Side-chain replacements in a minibinder against a Subtercola stress-response A/B barrel protein

The binder covers a largely helical surface of a stress-response A/B barrel domain-containing protein from Subtercola, where exposed aromatic side chains lie among charged and small polar ones. It is an 86-residue minibinder that meets this surface with its third and fourth helices.

Target sequence: MIRHVVTFTLADPSPEKRAEQALFVASQLRSLVGVVHEIIALDVVTDVNATPGNAHVALISDYEDQAALDRYQVHPDHVRVSSSIKPFFAARAAIDFEV

Starting binder sequence: MERLLRLMEEAKELVGRIFPEFRGELERIINEVREDPSLYGRKVPDFNVVVFKAAMKARDEKVPGTKEMLRLMEATHEEKLRIARQ

This is the structural model for those sequences.
């Protein structure tokens, strides 16, 4: 099983707007459950400390294997959701590992 | 499904009353889900992109409506998840 972890840093300087954008990002990512069947598990979390240098949102998701993760990455619904949230990000980092 | 469509209609009416330019796309998406309810899983996220844009526009223009638009967006999303868990 492959775990896909992605962190997002939001670009807006307003903490209030970032909080609303984080909720929107979370709802969009969570909407993939039941649509992209390759997703075994998906959690979205938000940073609680607002420490400079911390990301603001993290996606934690599981896939059967690398081939399933690759199909998720190119899935039309994933591409559409990714496009809807992308304008809010200043930075993105990802790590994939076996679990 | 009736509750999902009712929430979407409420959001369309609120958004469309404040920002008429969004009404058409919201209505189109609602009609797609009415015609083919199996599309709800893909169309609700698209619908909520438009509602969120309107909410941020209301905030930027300092007009009322941001909180209620976000409430309806979240309620619509949660109803989608409730249907998916059946």

All structures and outcomes here are computed, and none has been checked by experiment. Each variant carries one replacement in the binder and is compared with the current lead, initially the starting design.

(1) In the D46W variant, the predicted interaction with the target is weakened. Binder D46, in helix 3, packs against target R80 and forms a salt bridge with it. Tryptophan keeps the packing but has no charge, so the lost ion pair is the likely cost.

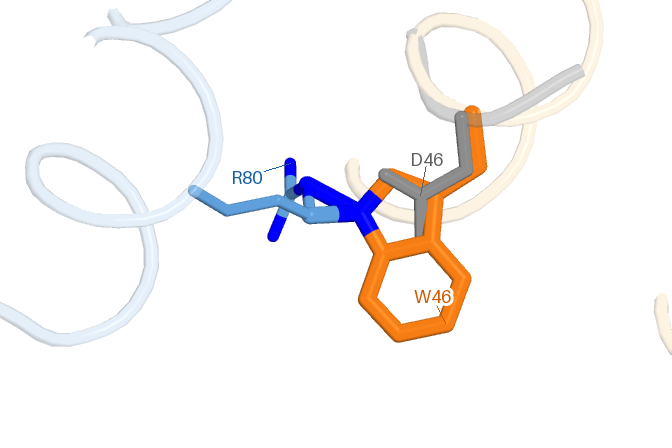
D46W beside target R80, with the old side chain gray, the new one orange and target residues blue. Throughout, dashed lines are the polar contacts of just the one model drawn; the text counts only contacts that most of the models share.

(2) Introducing D46E is predicted to leave binding about the same. Glutamate preserves both the packing and the salt bridge with target R80, although binder R42 loses its backbone hydrogen bond to that residue. Charge appears to matter more here than exact length. The starting design remains the current lead.

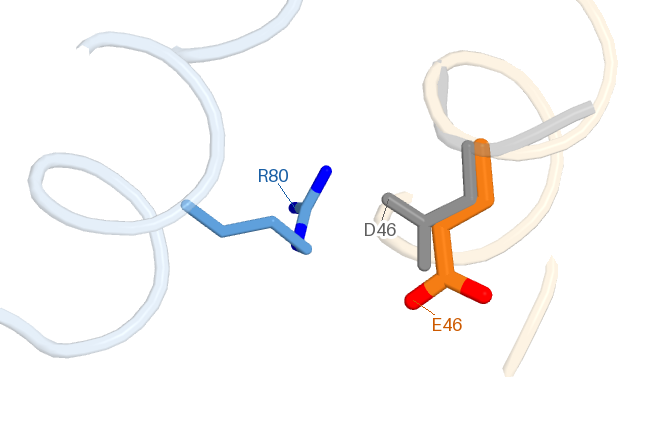
D46E beside target R80.

(3) It would seem that E74R leaves predicted affinity roughly where it was. Binder E74, in helix 4, only grazes target L23, and arginine makes no lasting contact. The hydrogen bond from binder R42 to target R80 is again lost. This peripheral position probably contributes too little for charge reversal to matter, and E74 is retained.

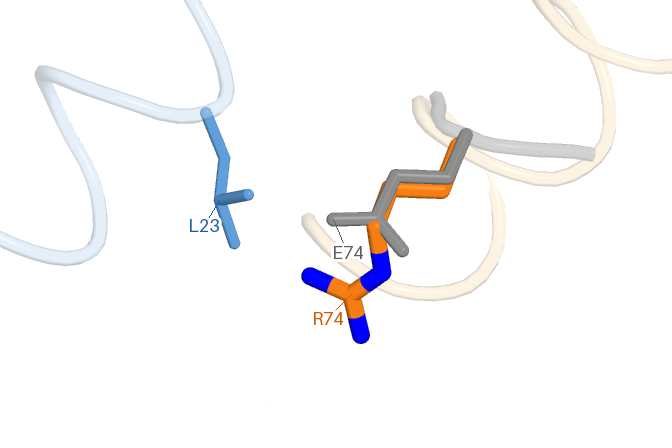
E74R near target L23.

(4) In the R59E variant, the modelled interaction is much weaker. Binder R59, in helix 3, forms salt bridges with target E16 and E20 and packs against target K17. Glutamate still touches K17 but brings a negative charge close to both acids, presumably turning attraction into repulsion.

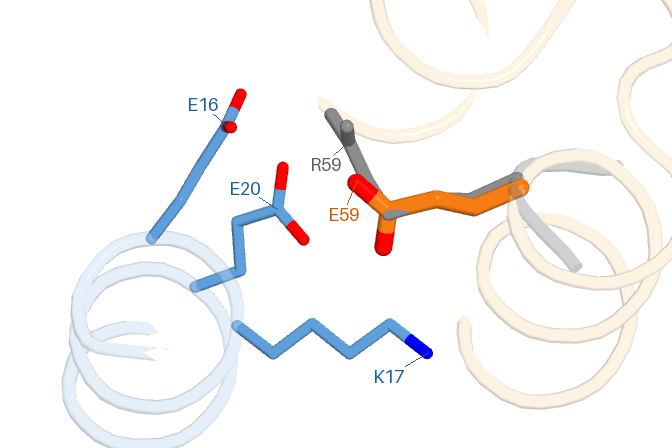
R59E with target E16, K17 and E20.

(5) Introducing R42D lowers predicted binding. Binder R42, in helix 3, rests against target D77 and makes the backbone hydrogen bond to target R80. Aspartate forms a salt bridge with R80, and binder H77 gains contact with target R30. However, the new acid lies close to target D77, and that repulsion may outweigh the gains.

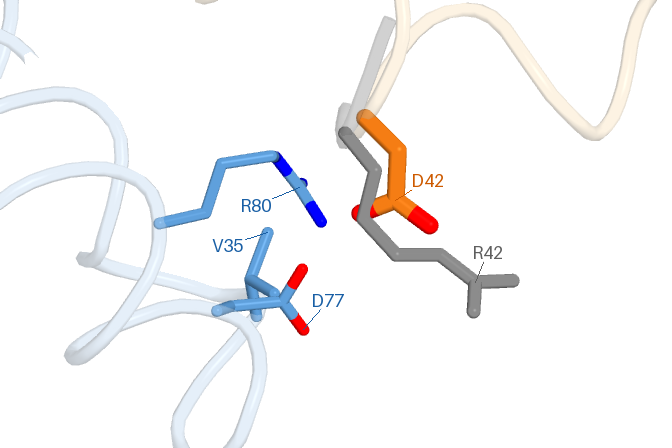
R42D with target V35, D77 and R80.

(6) F52L appears to leave predicted affinity far lower. Binder F52, in helix 3, packs against target E20, Q21, F24 and F88. With leucine, the binder cannot be placed on the target with confidence, so its new contacts are unknown. A smaller, nonaromatic side chain plausibly fails to fill this site.

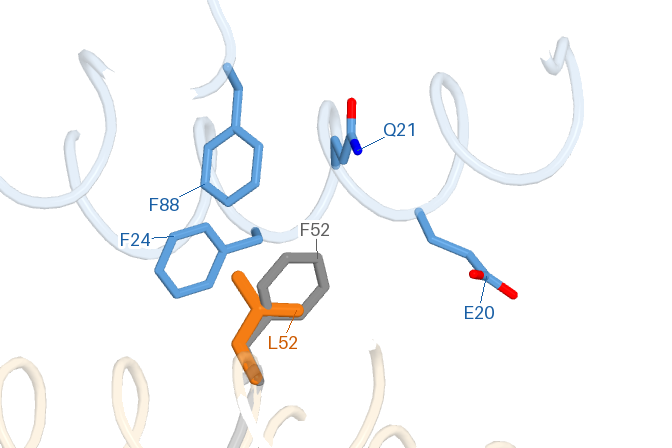
F52L laid onto the earlier design's pose, with target E20, Q21, F24 and F88.

(7) In the F52V variant, the computed interaction is greatly weakened. Valine is shorter still and likewise yields no reliable pose. Both replacements are hydrophobic, which suggests that the site around target F24 and F88 also needs the size or flat face of the ring.

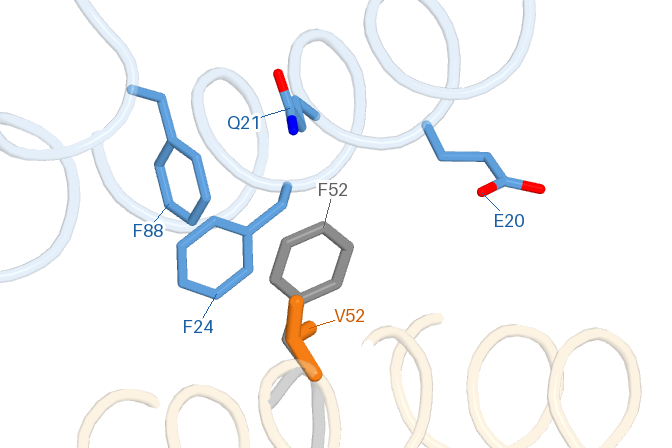
F52V laid onto the earlier design's pose, with target E20, Q21, F24 and F88.

(8) Introducing R59A is expected to lower binding sharply. Alanine gives up the salt bridges to target E16 and E20 and the packing on target K17, and binder R42 loses its hydrogen bond to target R80. Leaving the charged patch uncovered seems costly even without repulsion, although this variant removes bulk and charge together.

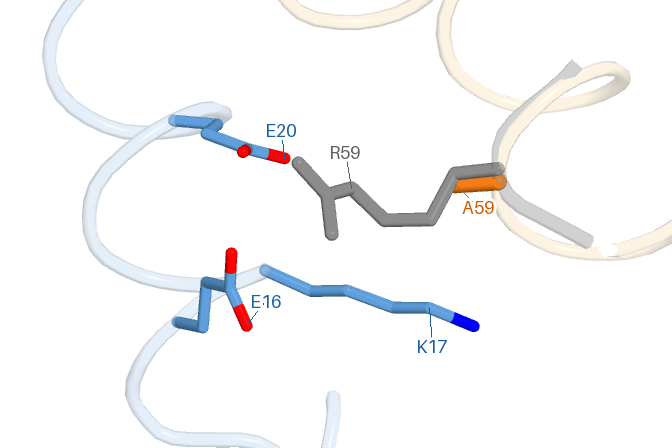
R59A with target E16, K17 and E20.

(9) It would seem that K80Q leaves predicted affinity higher. Like the lysine, binder Q80 in helix 4 packs against target S31 and hydrogen bonds to its backbone. The gains are nearby: binder H77 hydrogen bonds to the backbone of target S27, and binder H77 and L81 pack against target R30. A neutral amide may let this helix settle closer to the positive R30. This variant becomes the current lead.

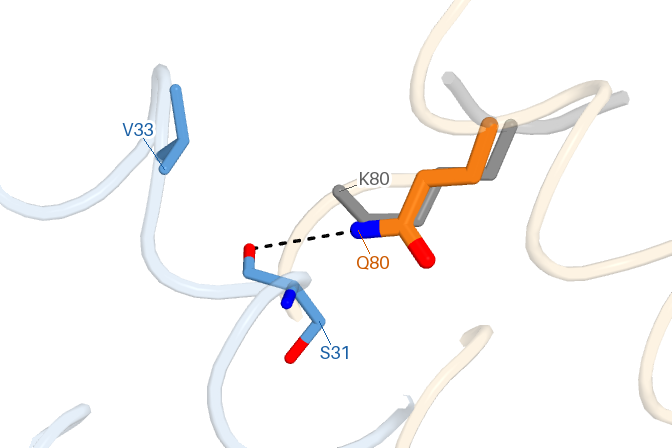
K80Q with target S31 and V33.

(10) In the L70R variant, the predicted interaction is much weaker. Binder L70, in helix 4, packs against target E20, and arginine substitutes a salt bridge. Binder M56 shifts from target E20 to F88, binder H77 loses its hydrogen bond to target S27, and binder Q80 stops packing on target S31. The ion pair apparently cannot repay the disturbed fit.

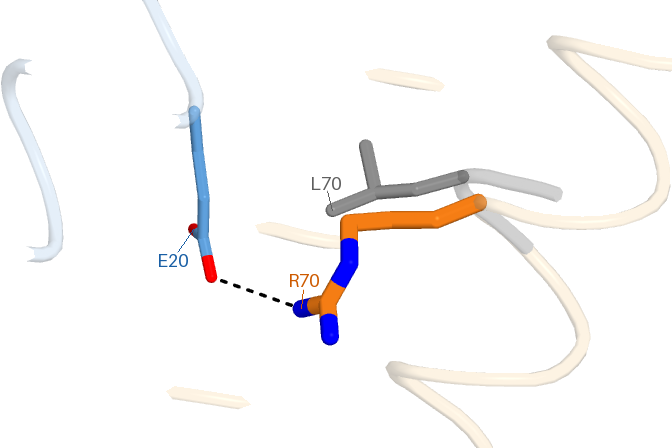
L70R beside target E20.

(11) Introducing P45L lowers modelled binding. Binder P45, in helix 3, packs against target S31 and makes a backbone hydrogen bond to target Q28. Leucine keeps that bond but packs on target Q28 and V81 instead. Binder M73 gains contact with target L23, and binder H77 a hydrogen bond to target S31, while binder R42 trades its hydrogen bond to target R80 for an unfavorable approach of like charges. Proline's compact ring may simply fit better.

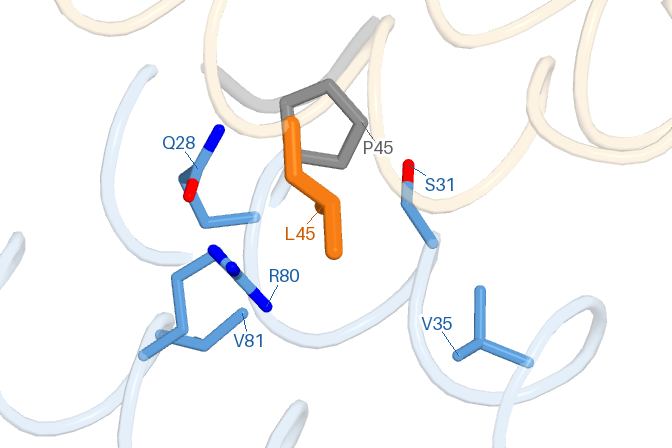
P45L with target Q28, S31, V35, R80 and V81.

(12) L70D appears to leave predicted affinity far lower. Aspartate places a like charge beside target E20. Binder M56 again moves from target E20 to F88, while binder R59 and M73 lose their packing on target E16 and F24, respectively. Since both charges fare badly, position 70 probably needs nonpolar packing despite facing an acid.

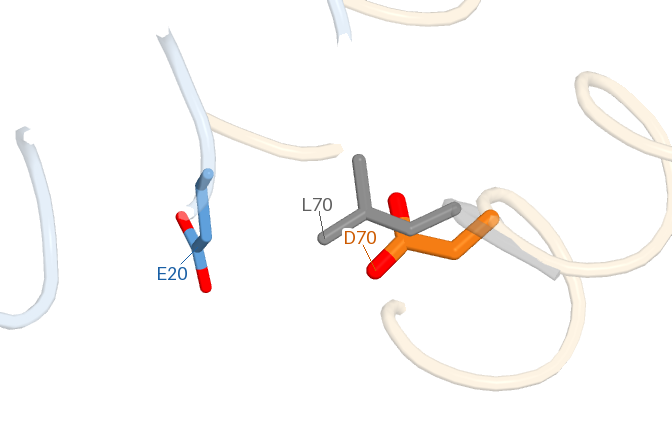
L70D beside target E20.

(13) In the P45E variant, the computed interaction is greatly weakened. Glutamate keeps the backbone bond to target Q28, hydrogen bonds to target S31 and packs on target S31 and V81. Binder M73 also reaches target L23, while binder R42 loses its hydrogen bond to target R80. The acid lies near target D77, and repulsion probably compounds the loss of proline.

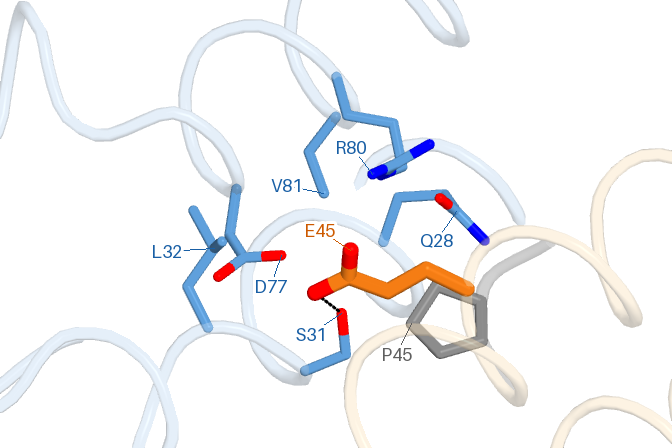
P45E with target Q28, S31, D77, R80 and V81.

(14) Introducing R59L is predicted to leave binding essentially intact. Leucine forgoes the salt bridges to target E16 and E20 but still packs on target E16 and K17. Binder H77 loses contacts with target S27 and R30, and binder Q80 its packing on target S31. Set against alanine, this suggests that neutral bulk can stand in for positive charge. The current lead is unchanged.

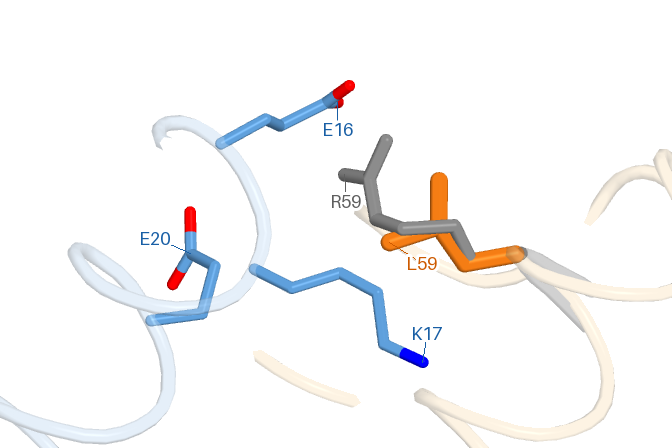
R59L with target E16, K17 and E20.

(15) It would seem that P45A leaves predicted affinity lower. Alanine retains the backbone bond to target Q28 but no longer packs on target S31. Binder R42 again loses its hydrogen bond to target R80 and sits near that like charge. With small, large and acidic replacements all disfavored, proline's shape or backbone rigidity is the likely advantage.

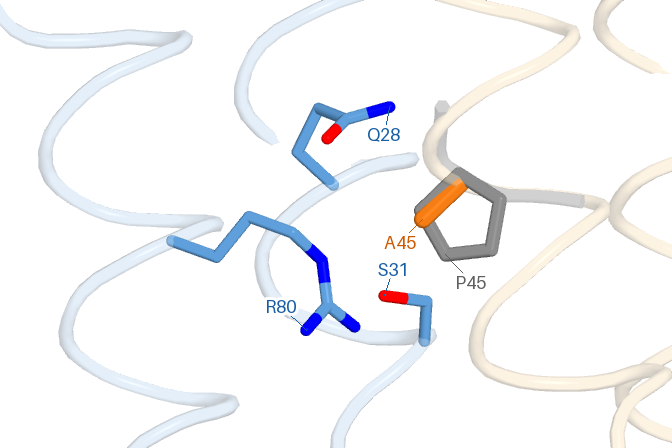
P45A with target Q28, S31 and R80.

(16) In the R59H variant, the predicted interaction is strengthened. Histidine replaces the salt bridges with a hydrogen bond to target E20 and packs on target K17 and E20. Binder M56 gains contact with target K17, and binder M73 with target L23, although binder R42 loses its hydrogen bond to target R80. A mostly neutral polar ring may suit this patch of mixed charge. The current lead is now K80Q/R59H.

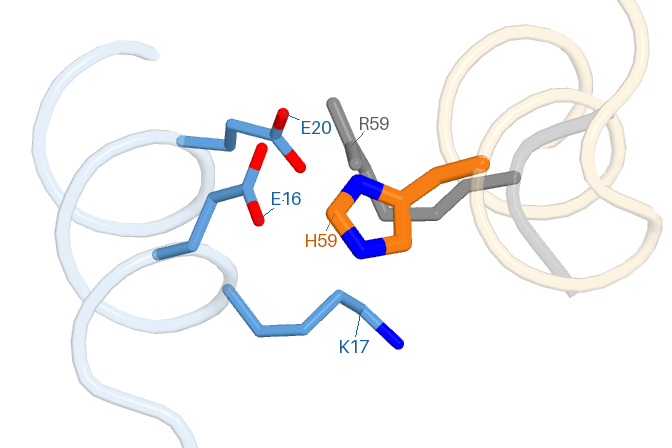
R59H with target E16, K17 and E20.

(17) Introducing H77L raises predicted binding. Binder H77, in helix 4, packs on target S27 and R30 and hydrogen bonds to the S27 backbone. Leucine gives up the bond but extends the packing to target S31, and binder E78 gains a salt bridge with target R30. A closer fit seems to outweigh the lost polar contact, and the replacement is kept.

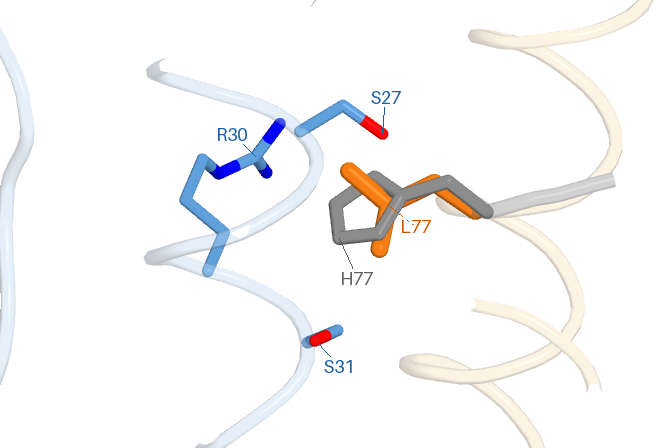
H77L with target S27, R30 and S31.

The best design overall is K80Q/R59H/H77L. It has a confidently modelled interface and is predicted to bind far better than the starting design.

Final binder sequence: MERLLRLMEEAKELVGRIFPEFRGELERIINEVREDPSLYGRKVPDFNVVVFKAAMKAHDEKVPGTKEMLRLMEATLEEQLRIARQ

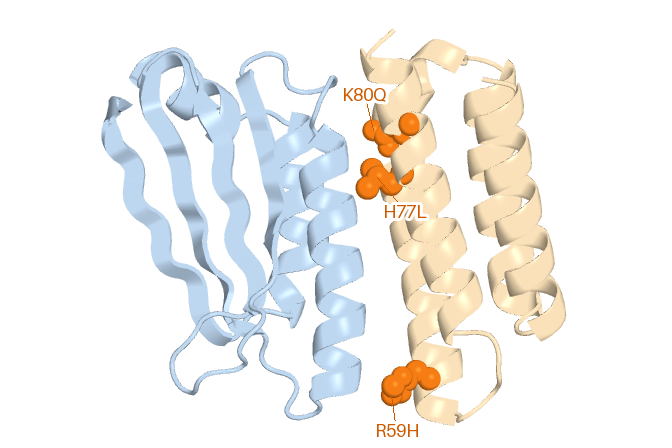
The final complex, with the target pale blue, the binder pale orange and side chains that differ from the start as orange spheres.

Against this target, the predictions favor a phenylalanine at binder position 52 beside target F24 and F88, with binder V49 and M73 also covering F24. Near target E16, K17 and E20, they favor leucine at binder position 70 and a sizeable, nonacidic side chain at 59, where histidine does best. Along target S27 to S31, they favor proline at binder position 45, leucine at 77 and glutamine at 80. An acid of either length at binder position 46 suits target R80, whereas binder position 74 tolerates charge reversal. The changes to avoid are a smaller aliphatic side chain at binder position 52, alanine at 59, either charge at 70, loss of the proline at 45, and acids placed next to target E16, E20 or D77.